Q: The target is an antibiotic biosynthesis monooxygenase from Gammaproteobacteria: MLTIIARPTVDPTQLEKVKAAMLELVMQSRQEEGCLFYELHQDKQQSNRFVFVETWQNKALWKQHMEGEAIRTFNEKISGAIIGFELQEMTKIA

The starting binder is a nanobody: QVQLVESGGGLVQPGGSLRLSCAASGSSGLILASGWYRQAPGKQRELVAHINLFGFINYADSVKGRFTISRDNAKNTVYLQMNSLKPEDTAVYYCNEEYIDFDDDNDDGIDFEDSWGQGTQVTVSS

Predicted complex (target, then binder):
Amino acid sequence: MLTIIARPTVDPTQLEKVKAAMLELVMQSRQEEGCLFYELHQDKQQSNRFVFVETWQNKALWKQHMEGEAIRTFNEKISGAIIGFELQEMTKIA
Amino acid sequence: QVQLVESGGGLVQPGGSLRLSCAASGSSGLILASGWYRQAPGKQRELVAHINLFGFINYADSVKGRFTISRDNAKNTVYLQMNSLKPEDTAVYYCNEEYIDFDDDNDDGIDFEDSWGQGTQVTVSS
């Protein structure tokens, strides 16, 4: 079981477009093999900062997601509007 | 582990052009960001151009409008097109890739890696 925290920073001038694409990404990702949990959170104080909280059955299925159609479509739609990105693997402890 | 090979450096007259290539080989990984850096004699290594996983590009002010970074995902290669070259651009140019290594996974963790090429010399001289 793999827990992923992804922290994109969005170009604030493109926020509505990117947020819409992120919501589509969430819906598509939830249908993928091995996706156990997939949520999107928006920071209340810095609205161009988001957090994806993801749980995958294993690393191989998460790799398949990252190379898959949902991510490919998302990247085309946002066209470089994610100006920063942090990615963490976490251990669920509770 | 990803290995990086730069090519395309050389000697060129002021105002000329060069295209650097950085080919990735070895273990398959997820590229999170790619960049070109340069180091002139007696100076610190500095960022020239950077492209993230989502296509956001950042250039050093000194090269904006003259240099273009691009990525060919099919060839696993990052390019730096350098136009209107100046003597101040003379340096060793290094490519850098930040990536996740999925090969040889005997644990549950993902492995964040950072690789550098050996460098290619660019000399702009009359």
């Amino acid at each position: 079981m793999l827990t992923i925290i992804a922290r994109p920073t969005v170009d604030p001038t493109q926020l509505e477009k990117v947020k819409a694409a992120m919501l589509e990404l969430v819906m598509q990702s939830r249908q993928e093999e091995g996706c156990l949990f997939y949520e999107l959170h928006q920071d209340k104080q810095q609205s161009n900062r988001f957090v994806f909280v993801e749980t995958w059955q294993n690393k191989a299925l998460w790799k398949q997601h990252m190379e898959g159609e949902a991510i490919r479509t998302f990247n085309e739609k946002i066209s470089g509007a994610i100006i920063g990105f942090e990615l963490q693997e976490m251990t669920k402890i509770a | 582990q990803v290995q990086l090979v730069e090519s395309g450096g050389g000697l060129v007259q002021p105002g000329g052009s060069l295209r650097l290539s950085c080919a990735a080989s070895g273990s398959s990984g997820l590229i999170l960001a790619s960049g070109w850096y340069r180091q002139a004699p007696g100076k610190q290594r500095e960022l020239v151009a950077h492209i993230n996983l989502f296509g956001f590009i950042n250039y050093a002010d000194s090269v904006k409008g003259r240099f273009t970074i691009s990525r060919d995902n099919a060839k696993n290669t990052v390019y730096l097109q350098m136009n209107s070259l100046k003597p101040e651009d003379t340096a060793v140019y290094y490519c850098n890739e930040e990536y996740i290594d999925f090969d040889d996974d005997n644990d549950d963790g993902i492995d964040f890696e950072d690789s550098w090429g050996q460098g290619t010399q660019v000399t702009v001289s009359s």

Where do they meet?

A: The site spans target helices, including Lys59, Trp62, Lys63 and Phe74, and strands, including Leu2, Ile83, Phe85, Leu87 and Glu89. The binder's CDR2 loop sits around target Phe74 and Phe85, its CDR3 around Trp62, and its CDR1 beside Met66. Numbering is sequential along each chain, not an antibody scheme. All structures and binding effects here are computed, not measured.

Q: Give a verdict on mutating binder phenylalanine 102 to tyrosine and phenylalanine 112 to methionine: tighter, looser, or the same binding?

A: Much looser, by prediction. Tyr102 still lies against target Lys59, Trp62 and Lys63, but Met112 loses the old ring's contact with target Leu87. Binder Ile110 also leaves target Lys59 and Trp62, which suggests a wider disturbance of CDR3. The starting design remains the baseline.

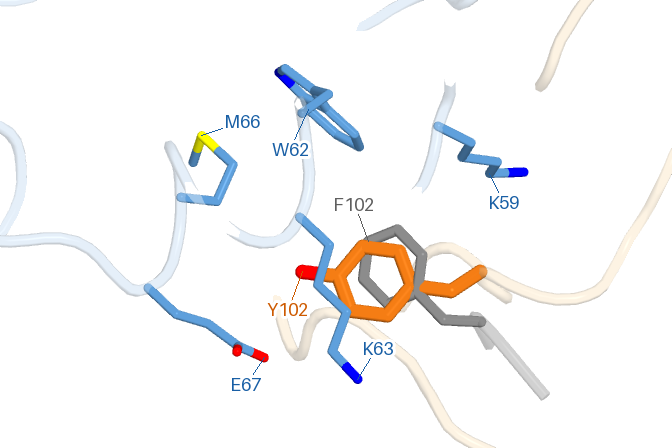
Phenylalanine 102 to tyrosine, with the old side chain gray, the new one orange, and target residues including Lys59, Trp62 and Lys63 blue. Dashes in these pictures mark polar contacts in a single prediction; the text counts only contacts that most of the models share.

Q: Would a variant with aspartate 107 to glutamine, isoleucine 110 to glycine and phenylalanine 112 to methionine be a stronger or weaker candidate?

A: Weaker, the predictions suggest. Gly110 hydrogen-bonds to target Glu89 through its backbone, but has no side chain to rest on Lys59 and Trp62. Met112 again misses target Leu87, so lost hydrophobic packing is a likely cause.

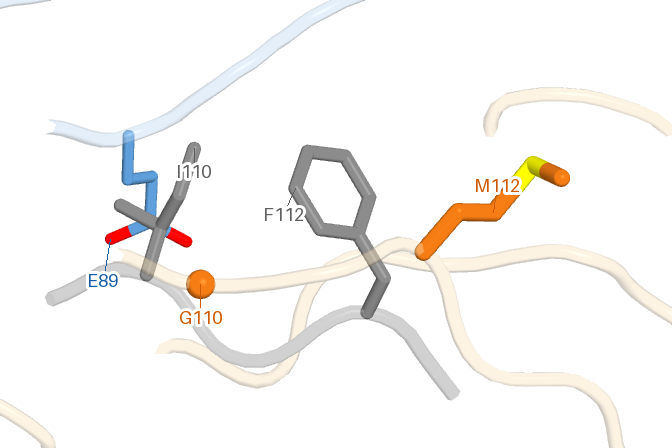
Isoleucine 110 to glycine and phenylalanine 112 to methionine with target Glu89, the old binder overlaid on the new pose.

Q: What happens if we go with isoleucine 31 to valine, asparagine 106 to aspartate and isoleucine 110 to leucine?

A: Predicted binding is roughly unchanged, so the baseline stays. Leu110 reproduces isoleucine's contacts with target Lys59, Trp62 and Glu89, as suits a similarly sized hydrocarbon. Asp106 adds a backbone hydrogen bond to target Lys59, and binder position 31 stays out of the interface.

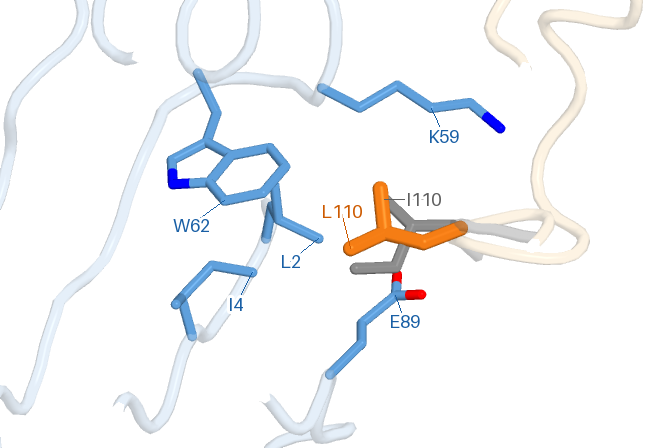
Isoleucine 110 to leucine among target Leu2, Ile4, Lys59, Trp62 and Glu89.

Q: Is binding gained or reduced with phenylalanine 56 to tyrosine and glycine 109 to glutamate?

A: Neither; modelled binding is about the same, and the baseline holds. Either ring at 56 rests on target Ile83. Glu109 keeps the hydrogen bond to target Lys59, which uses the binder's backbone. A few new CDR3 contacts bring no clear benefit.

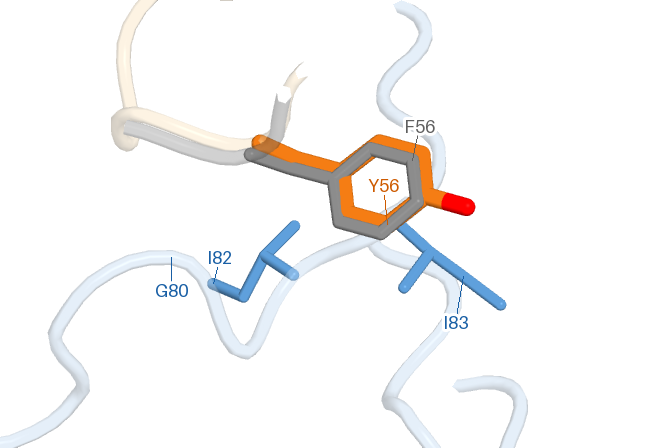
Phenylalanine 56 to tyrosine beside target Gly80, Ile82 and Ile83.

Q: Give me a call on phenylalanine 54 to asparagine with phenylalanine 102 to valine: keep, cut, or indifferent?

A: Cut; predicted binding worsens greatly, and no reliable bound arrangement emerges. In the baseline, Phe54 nestles among target Phe74, Asn75, Ile78, Ile82 and Phe85, while Phe102 covers target Trp62. Replacing both rings with smaller side chains probably removes much of the hydrophobic anchoring.

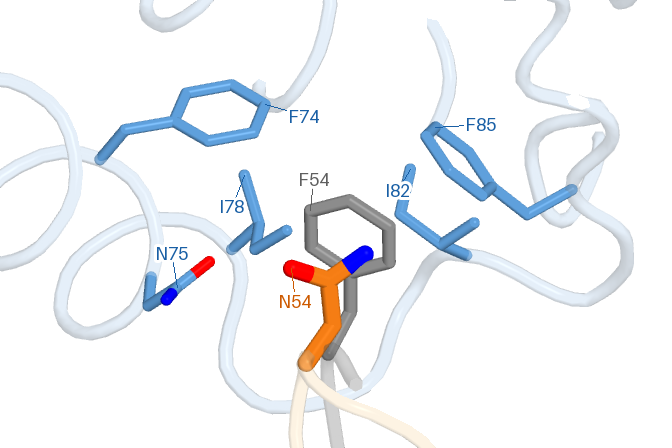
Phenylalanine 54 to asparagine with target Phe74, Ile78, Ile82 and Phe85.

Q: Tighter, looser or the same with phenylalanine 54 to methionine, phenylalanine 56 to threonine, phenylalanine 102 to tyrosine and aspartate 108 to glutamate?

A: Far looser in the prediction, which cannot place the binder with confidence. Flexible methionine may be a poor substitute for a flat ring against target Phe74 and Phe85, but four simultaneous mutations leave the cause open.

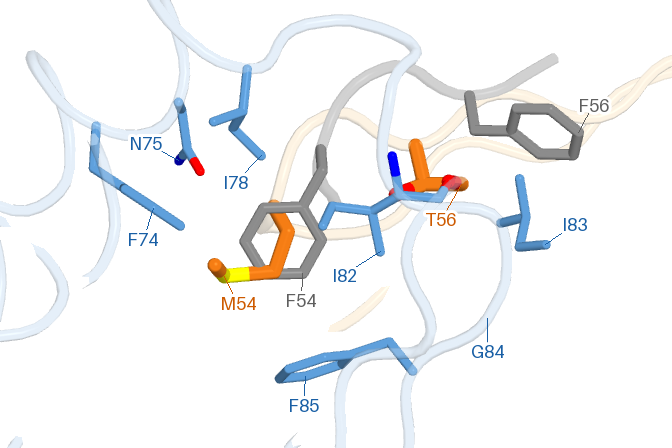
Phenylalanine 54 to methionine and phenylalanine 56 to threonine near target Phe74, Ile83 and Phe85.

Q: Does pairing phenylalanine 56 to tyrosine with isoleucine 110 to leucine make a stronger or weaker candidate?

A: Stronger, as computed, and this variant becomes the baseline. Tyr56 still meets target Ile83, and Leu110 still meets target Lys59, Trp62 and Glu89. The contacts don't explain the gain, and each mutation also appears in an earlier neutral variant.

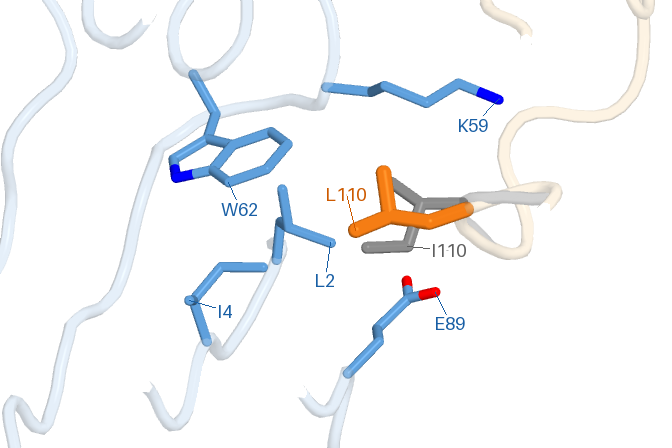
Isoleucine 110 to leucine beside target Lys59, Trp62 and Glu89.

Q: From there, what happens with tyrosine 56 to glycine, aspartate 107 to glutamate and phenylalanine 112 to leucine?

A: Binding is expected to weaken. Gly56 gives up target Ile83 and only grazes Gly80 and Ile82, while Leu112 fails to hold target Leu87. Either loss of nonpolar contact could matter; binder position 107 remains peripheral.

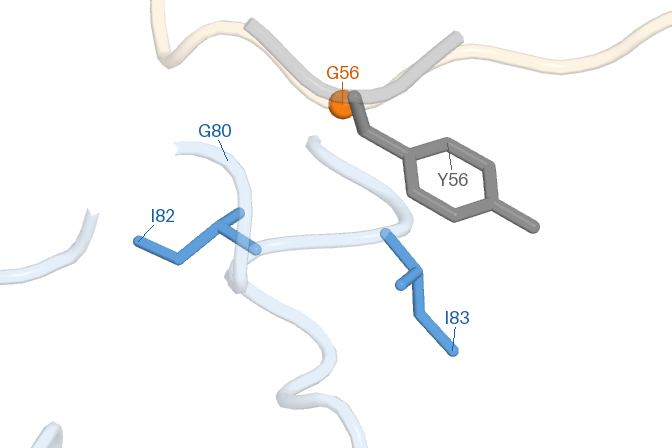
Tyrosine 56 to glycine near target Gly80, Ile82 and Ile83.

Q: Is binding gained or reduced with asparagine 52 to glutamine, tyrosine 56 to alanine and aspartate 104 to glycine?

A: Gained, by prediction, and all three enter the baseline. Where Asn52 hydrogen-bonds to the backbone of target Ile82, the longer Gln52 bonds to that of Phe85 and leans on the same residue. Ala56 fits against target Ile82, Ile83 and Gly84, and binder Leu53 now meets target Phe85. A closer fit along this strand may outweigh the lost salt bridge between binder Asp104 and target Lys59.

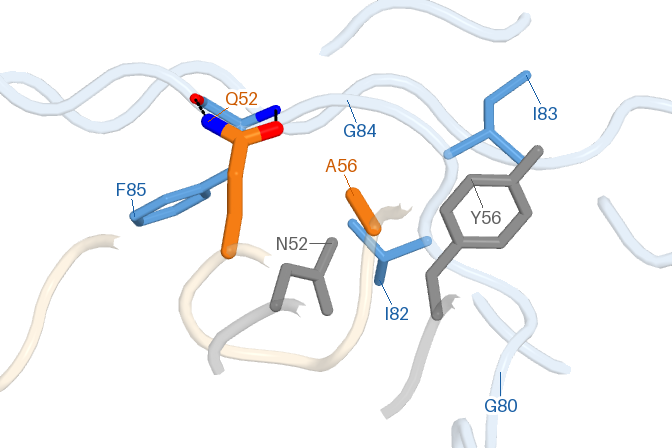
Tyrosine 56 to alanine and asparagine 52 to glutamine along target Ile82 through Phe85.

Q: Keep, cut or indifferent: leucine 32 to phenylalanine, phenylalanine 54 to aspartate, phenylalanine 102 to tryptophan and aspartate 111 to glutamate?

A: Cut; computed binding is far worse, with no dependable pose. Aspartate would put a charge where Phe54 meets target Ile71, Phe74 and Phe85, which is probably costly. The bulkier rings at binder positions 32 and 102 could contribute too.

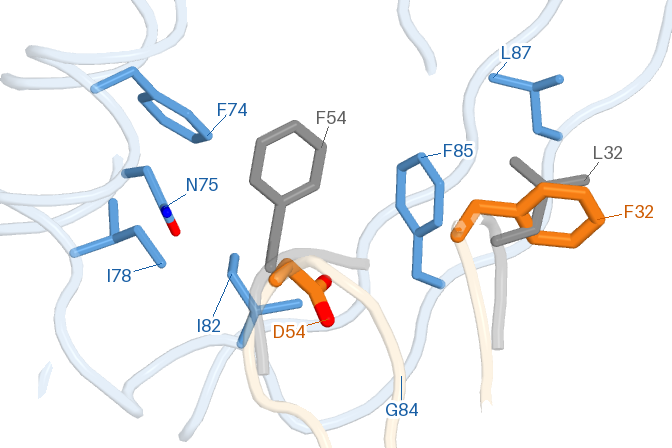
Phenylalanine 54 to aspartate and leucine 32 to phenylalanine, overlaid on the baseline pose near target Phe74, Phe85 and Leu87.

Q: What's the verdict on leucine 30 to isoleucine, leucine 53 to threonine, leucine 110 to tyrosine and aspartate 111 to glutamate?

A: Much looser, as modelled, and the binder's placement is uncertain. Three packing leucines change together: Leu30 on target Trp62 and Met66, Leu53 on target Phe85, and Leu110 among target Leu2, Lys59, Trp62 and Glu89. Altered shape or polarity at any of them could be responsible.

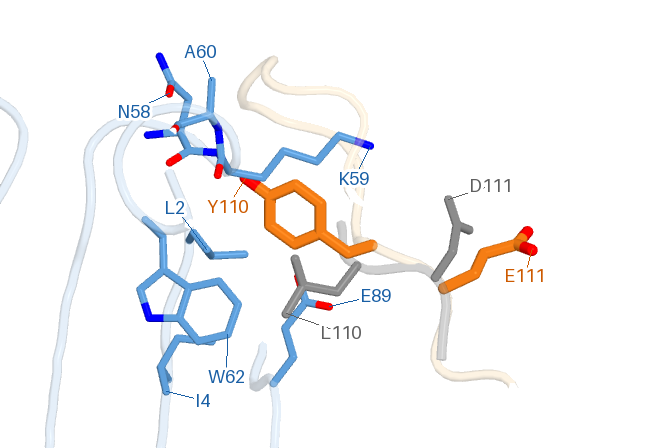
Leucine 110 to tyrosine and aspartate 111 to glutamate, overlaid on the baseline pose near target Lys59, Trp62 and Glu89.

Q: Would leucine 32 to glycine, glycine 109 to asparagine and leucine 110 to tyrosine give a stronger or weaker candidate?

A: Far weaker, the prediction suggests, again without a trustworthy pose. Tyr110 is shared with the previous variant, hinting that the space beside target Leu2 and Trp62 fits leucine but not a large polar ring. Neither variant isolates it.

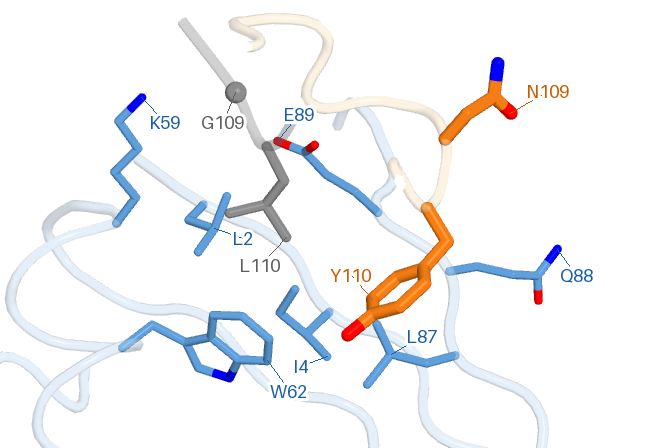
Leucine 110 to tyrosine and glycine 109 to asparagine, overlaid on the baseline pose near target Leu2, Trp62 and Glu89.

Q: What happens with leucine 30 to alanine, glutamine 52 to arginine and asparagine 106 to arginine?

A: Predicted binding gets weaker. Arg52 gains a salt bridge to target Glu86 but loses the hydrogen bond to Phe85's backbone, and the short Ala30 no longer reaches target Trp62 or Met66. The new charge pair apparently cannot compensate.

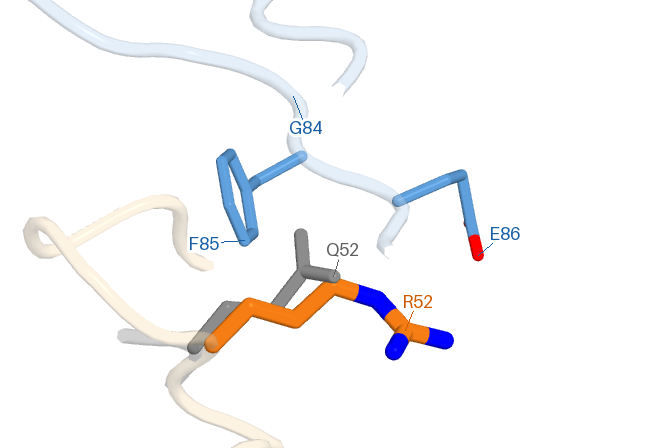
Glutamine 52 to arginine beside target Gly84, Phe85 and Glu86.

Q: Is binding gained or reduced with glutamine 52 to methionine, phenylalanine 102 to tyrosine and glycine 109 to aspartate?

A: Reduced, as computed. Met52 lacks the amide that bonds to target Phe85, and Asp109 brings a negative charge close to target Glu89. Both may hurt, although Tyr102 stays on target Trp62 and Lys63, and CDR3 gains bonds to target Lys59.

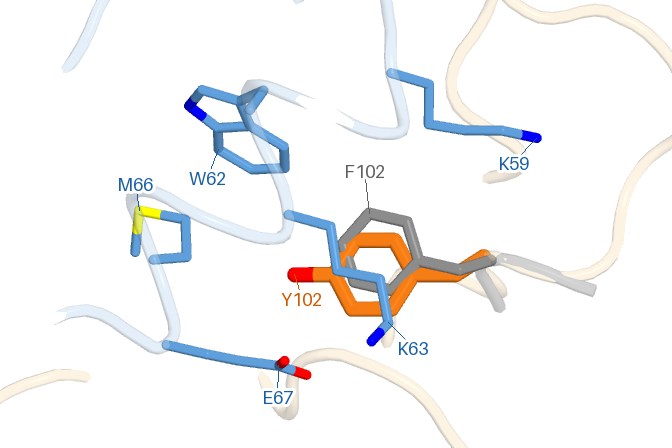
Phenylalanine 102 to tyrosine against target Lys59, Trp62 and Lys63.

Q: Your call on glutamine 52 to tyrosine, alanine 56 to serine and glycine 109 to histidine?

A: Cut; modelled binding worsens. Tyr52 merely brushes target Phe85, without the hydrogen bond, and Ser56 retains only target Ile83. His109 bonds to target Glu89, but the poorer CDR2 fit seems to count for more.

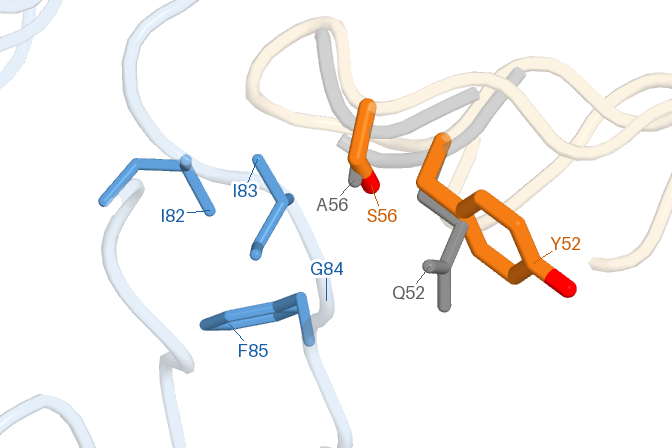
Alanine 56 to serine and glutamine 52 to tyrosine along target Ile82 through Phe85.

Q: Tighter, looser or the same with phenylalanine 102 to arginine and phenylalanine 112 to isoleucine?

A: Predicted to be much looser, with no convincing bound structure. Arginine would replace a ring on target Trp62 with a positive charge near Lys59 and Lys63, a plausible source of repulsion. The binder also loses its ring against target Leu87 and Glu89.

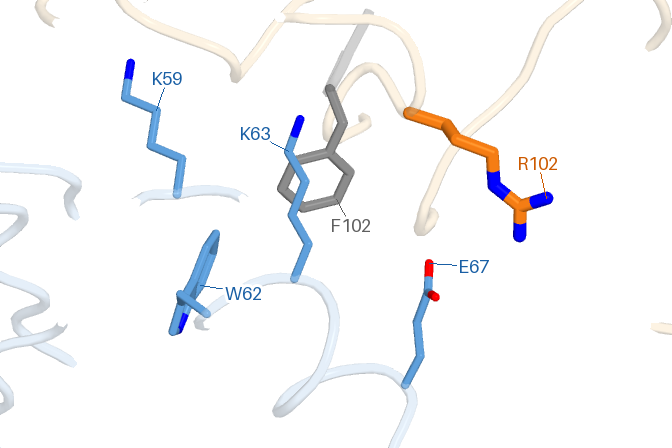
Phenylalanine 102 to arginine near target Lys59, Trp62, Lys63 and Glu67.

Q: Is a variant with serine 28 to aspartate, alanine 33 to threonine, aspartate 105 to proline and glycine 109 to serine stronger or weaker?

A: Stronger, by prediction, and it becomes the baseline. Unlike serine, Asp28 engages the target, forming a salt bridge with Lys63 despite nearby Glu67. Ser109 loses glycine's hydrogen bond to target Lys59, but the backbones of binder Phe102 and Gly104 now bond to that lysine. Pro105 hardly touches the target and may stiffen the loop; Thr33 makes no lasting contact. No single mutation can take the credit.

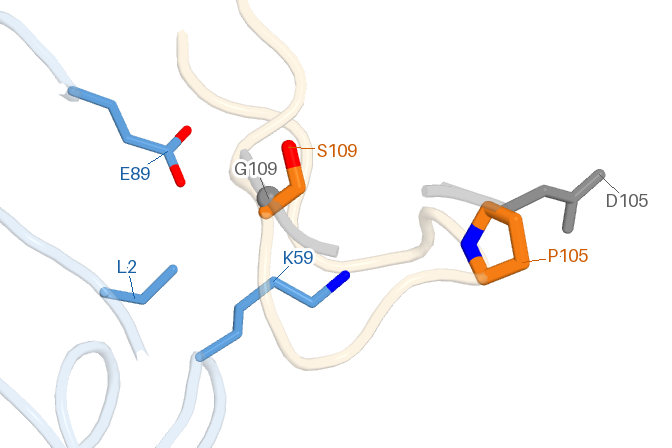
Glycine 109 to serine and aspartate 105 to proline with target Leu2, Lys59 and Glu89.

Q: What happens with leucine 53 to phenylalanine and phenylalanine 102 to isoleucine?

A: Computed binding falls sharply. Phe53 moves off target Phe85 to Met66 and Ile71. Ile102 keeps target Lys63 but loses Lys59 and Trp62, and binder Asp28 loses its salt bridge. A branched side chain seems unable to replace the ring at 102, though both mutations may matter.

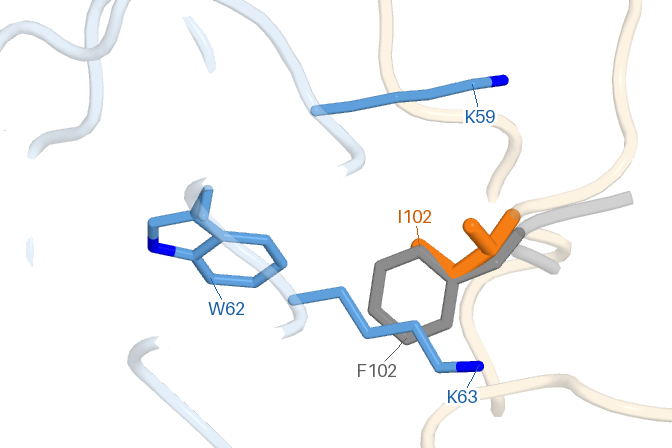
Phenylalanine 102 to isoleucine beside target Lys59, Trp62 and Lys63.

Q: Is binding gained or reduced with glycine 55 to proline, glycine 104 to phenylalanine and aspartate 111 to asparagine?

A: Greatly reduced, in the prediction. Pro55 remains marginal, and Phe104 keeps the backbone bond to target Lys59. Binder Phe102 loses its bond to that lysine, and Asn111 drifts out of contact. These modest changes don't explain so large a drop; perhaps the loops need backbone shapes that glycine allows.

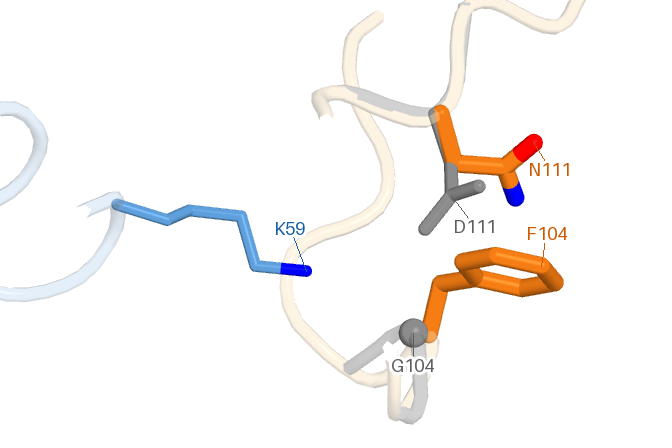
Glycine 104 to phenylalanine and aspartate 111 to asparagine near target Lys59.

Q: Which design comes out best overall?

A: The current baseline, predicted to bind far better than the start, with a confidently modelled interface: QVQLVESGGGLVQPGGSLRLSCAASGSDGLILTSGWYRQAPGKQRELVAHIQLFGAINYADSVKGRFTISRDNAKNTVYLQMNSLKPEDTAVYYCNEEYIDFDGPNDDSLDFEDSWGQGTQVTVSS

It carries serine 28 to aspartate, alanine 33 to threonine, asparagine 52 to glutamine, phenylalanine 56 to alanine, aspartate 104 to glycine, aspartate 105 to proline, glycine 109 to serine and isoleucine 110 to leucine.

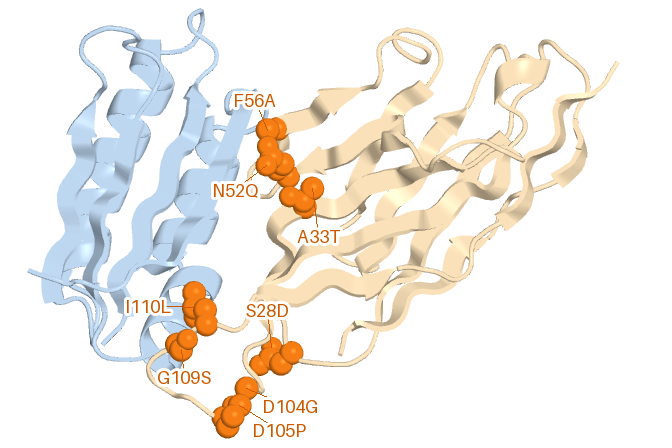
The whole final complex, target pale blue and binder pale orange, with side chains that differ from the start as orange spheres.

Q: So what does this target want from a binder?

A: The predictions favor hydrophobic anchors on the binder: Phe54 against target Phe74 and Phe85, Phe102 on target Trp62, and Phe112 on target Leu87, supported by leucines at 30, 53 and 110. Along the target's Ile83 to Phe85 strand, they favor glutamine at 52 for its hydrogen bond, paired with a small alanine at 56. They also favor a CDR3 backbone that bonds to target Lys59, and possibly an acid at 28 facing target Lys63.

Because the mutations come in groups, individual preferences are inferences. Still, the predictions argue against replacing the three phenylalanine anchors, putting glycine or tyrosine at 110, giving up the amide at 52, or replacing the glycines at 55 and 104. An added salt bridge seems a poor trade for lost anchor packing.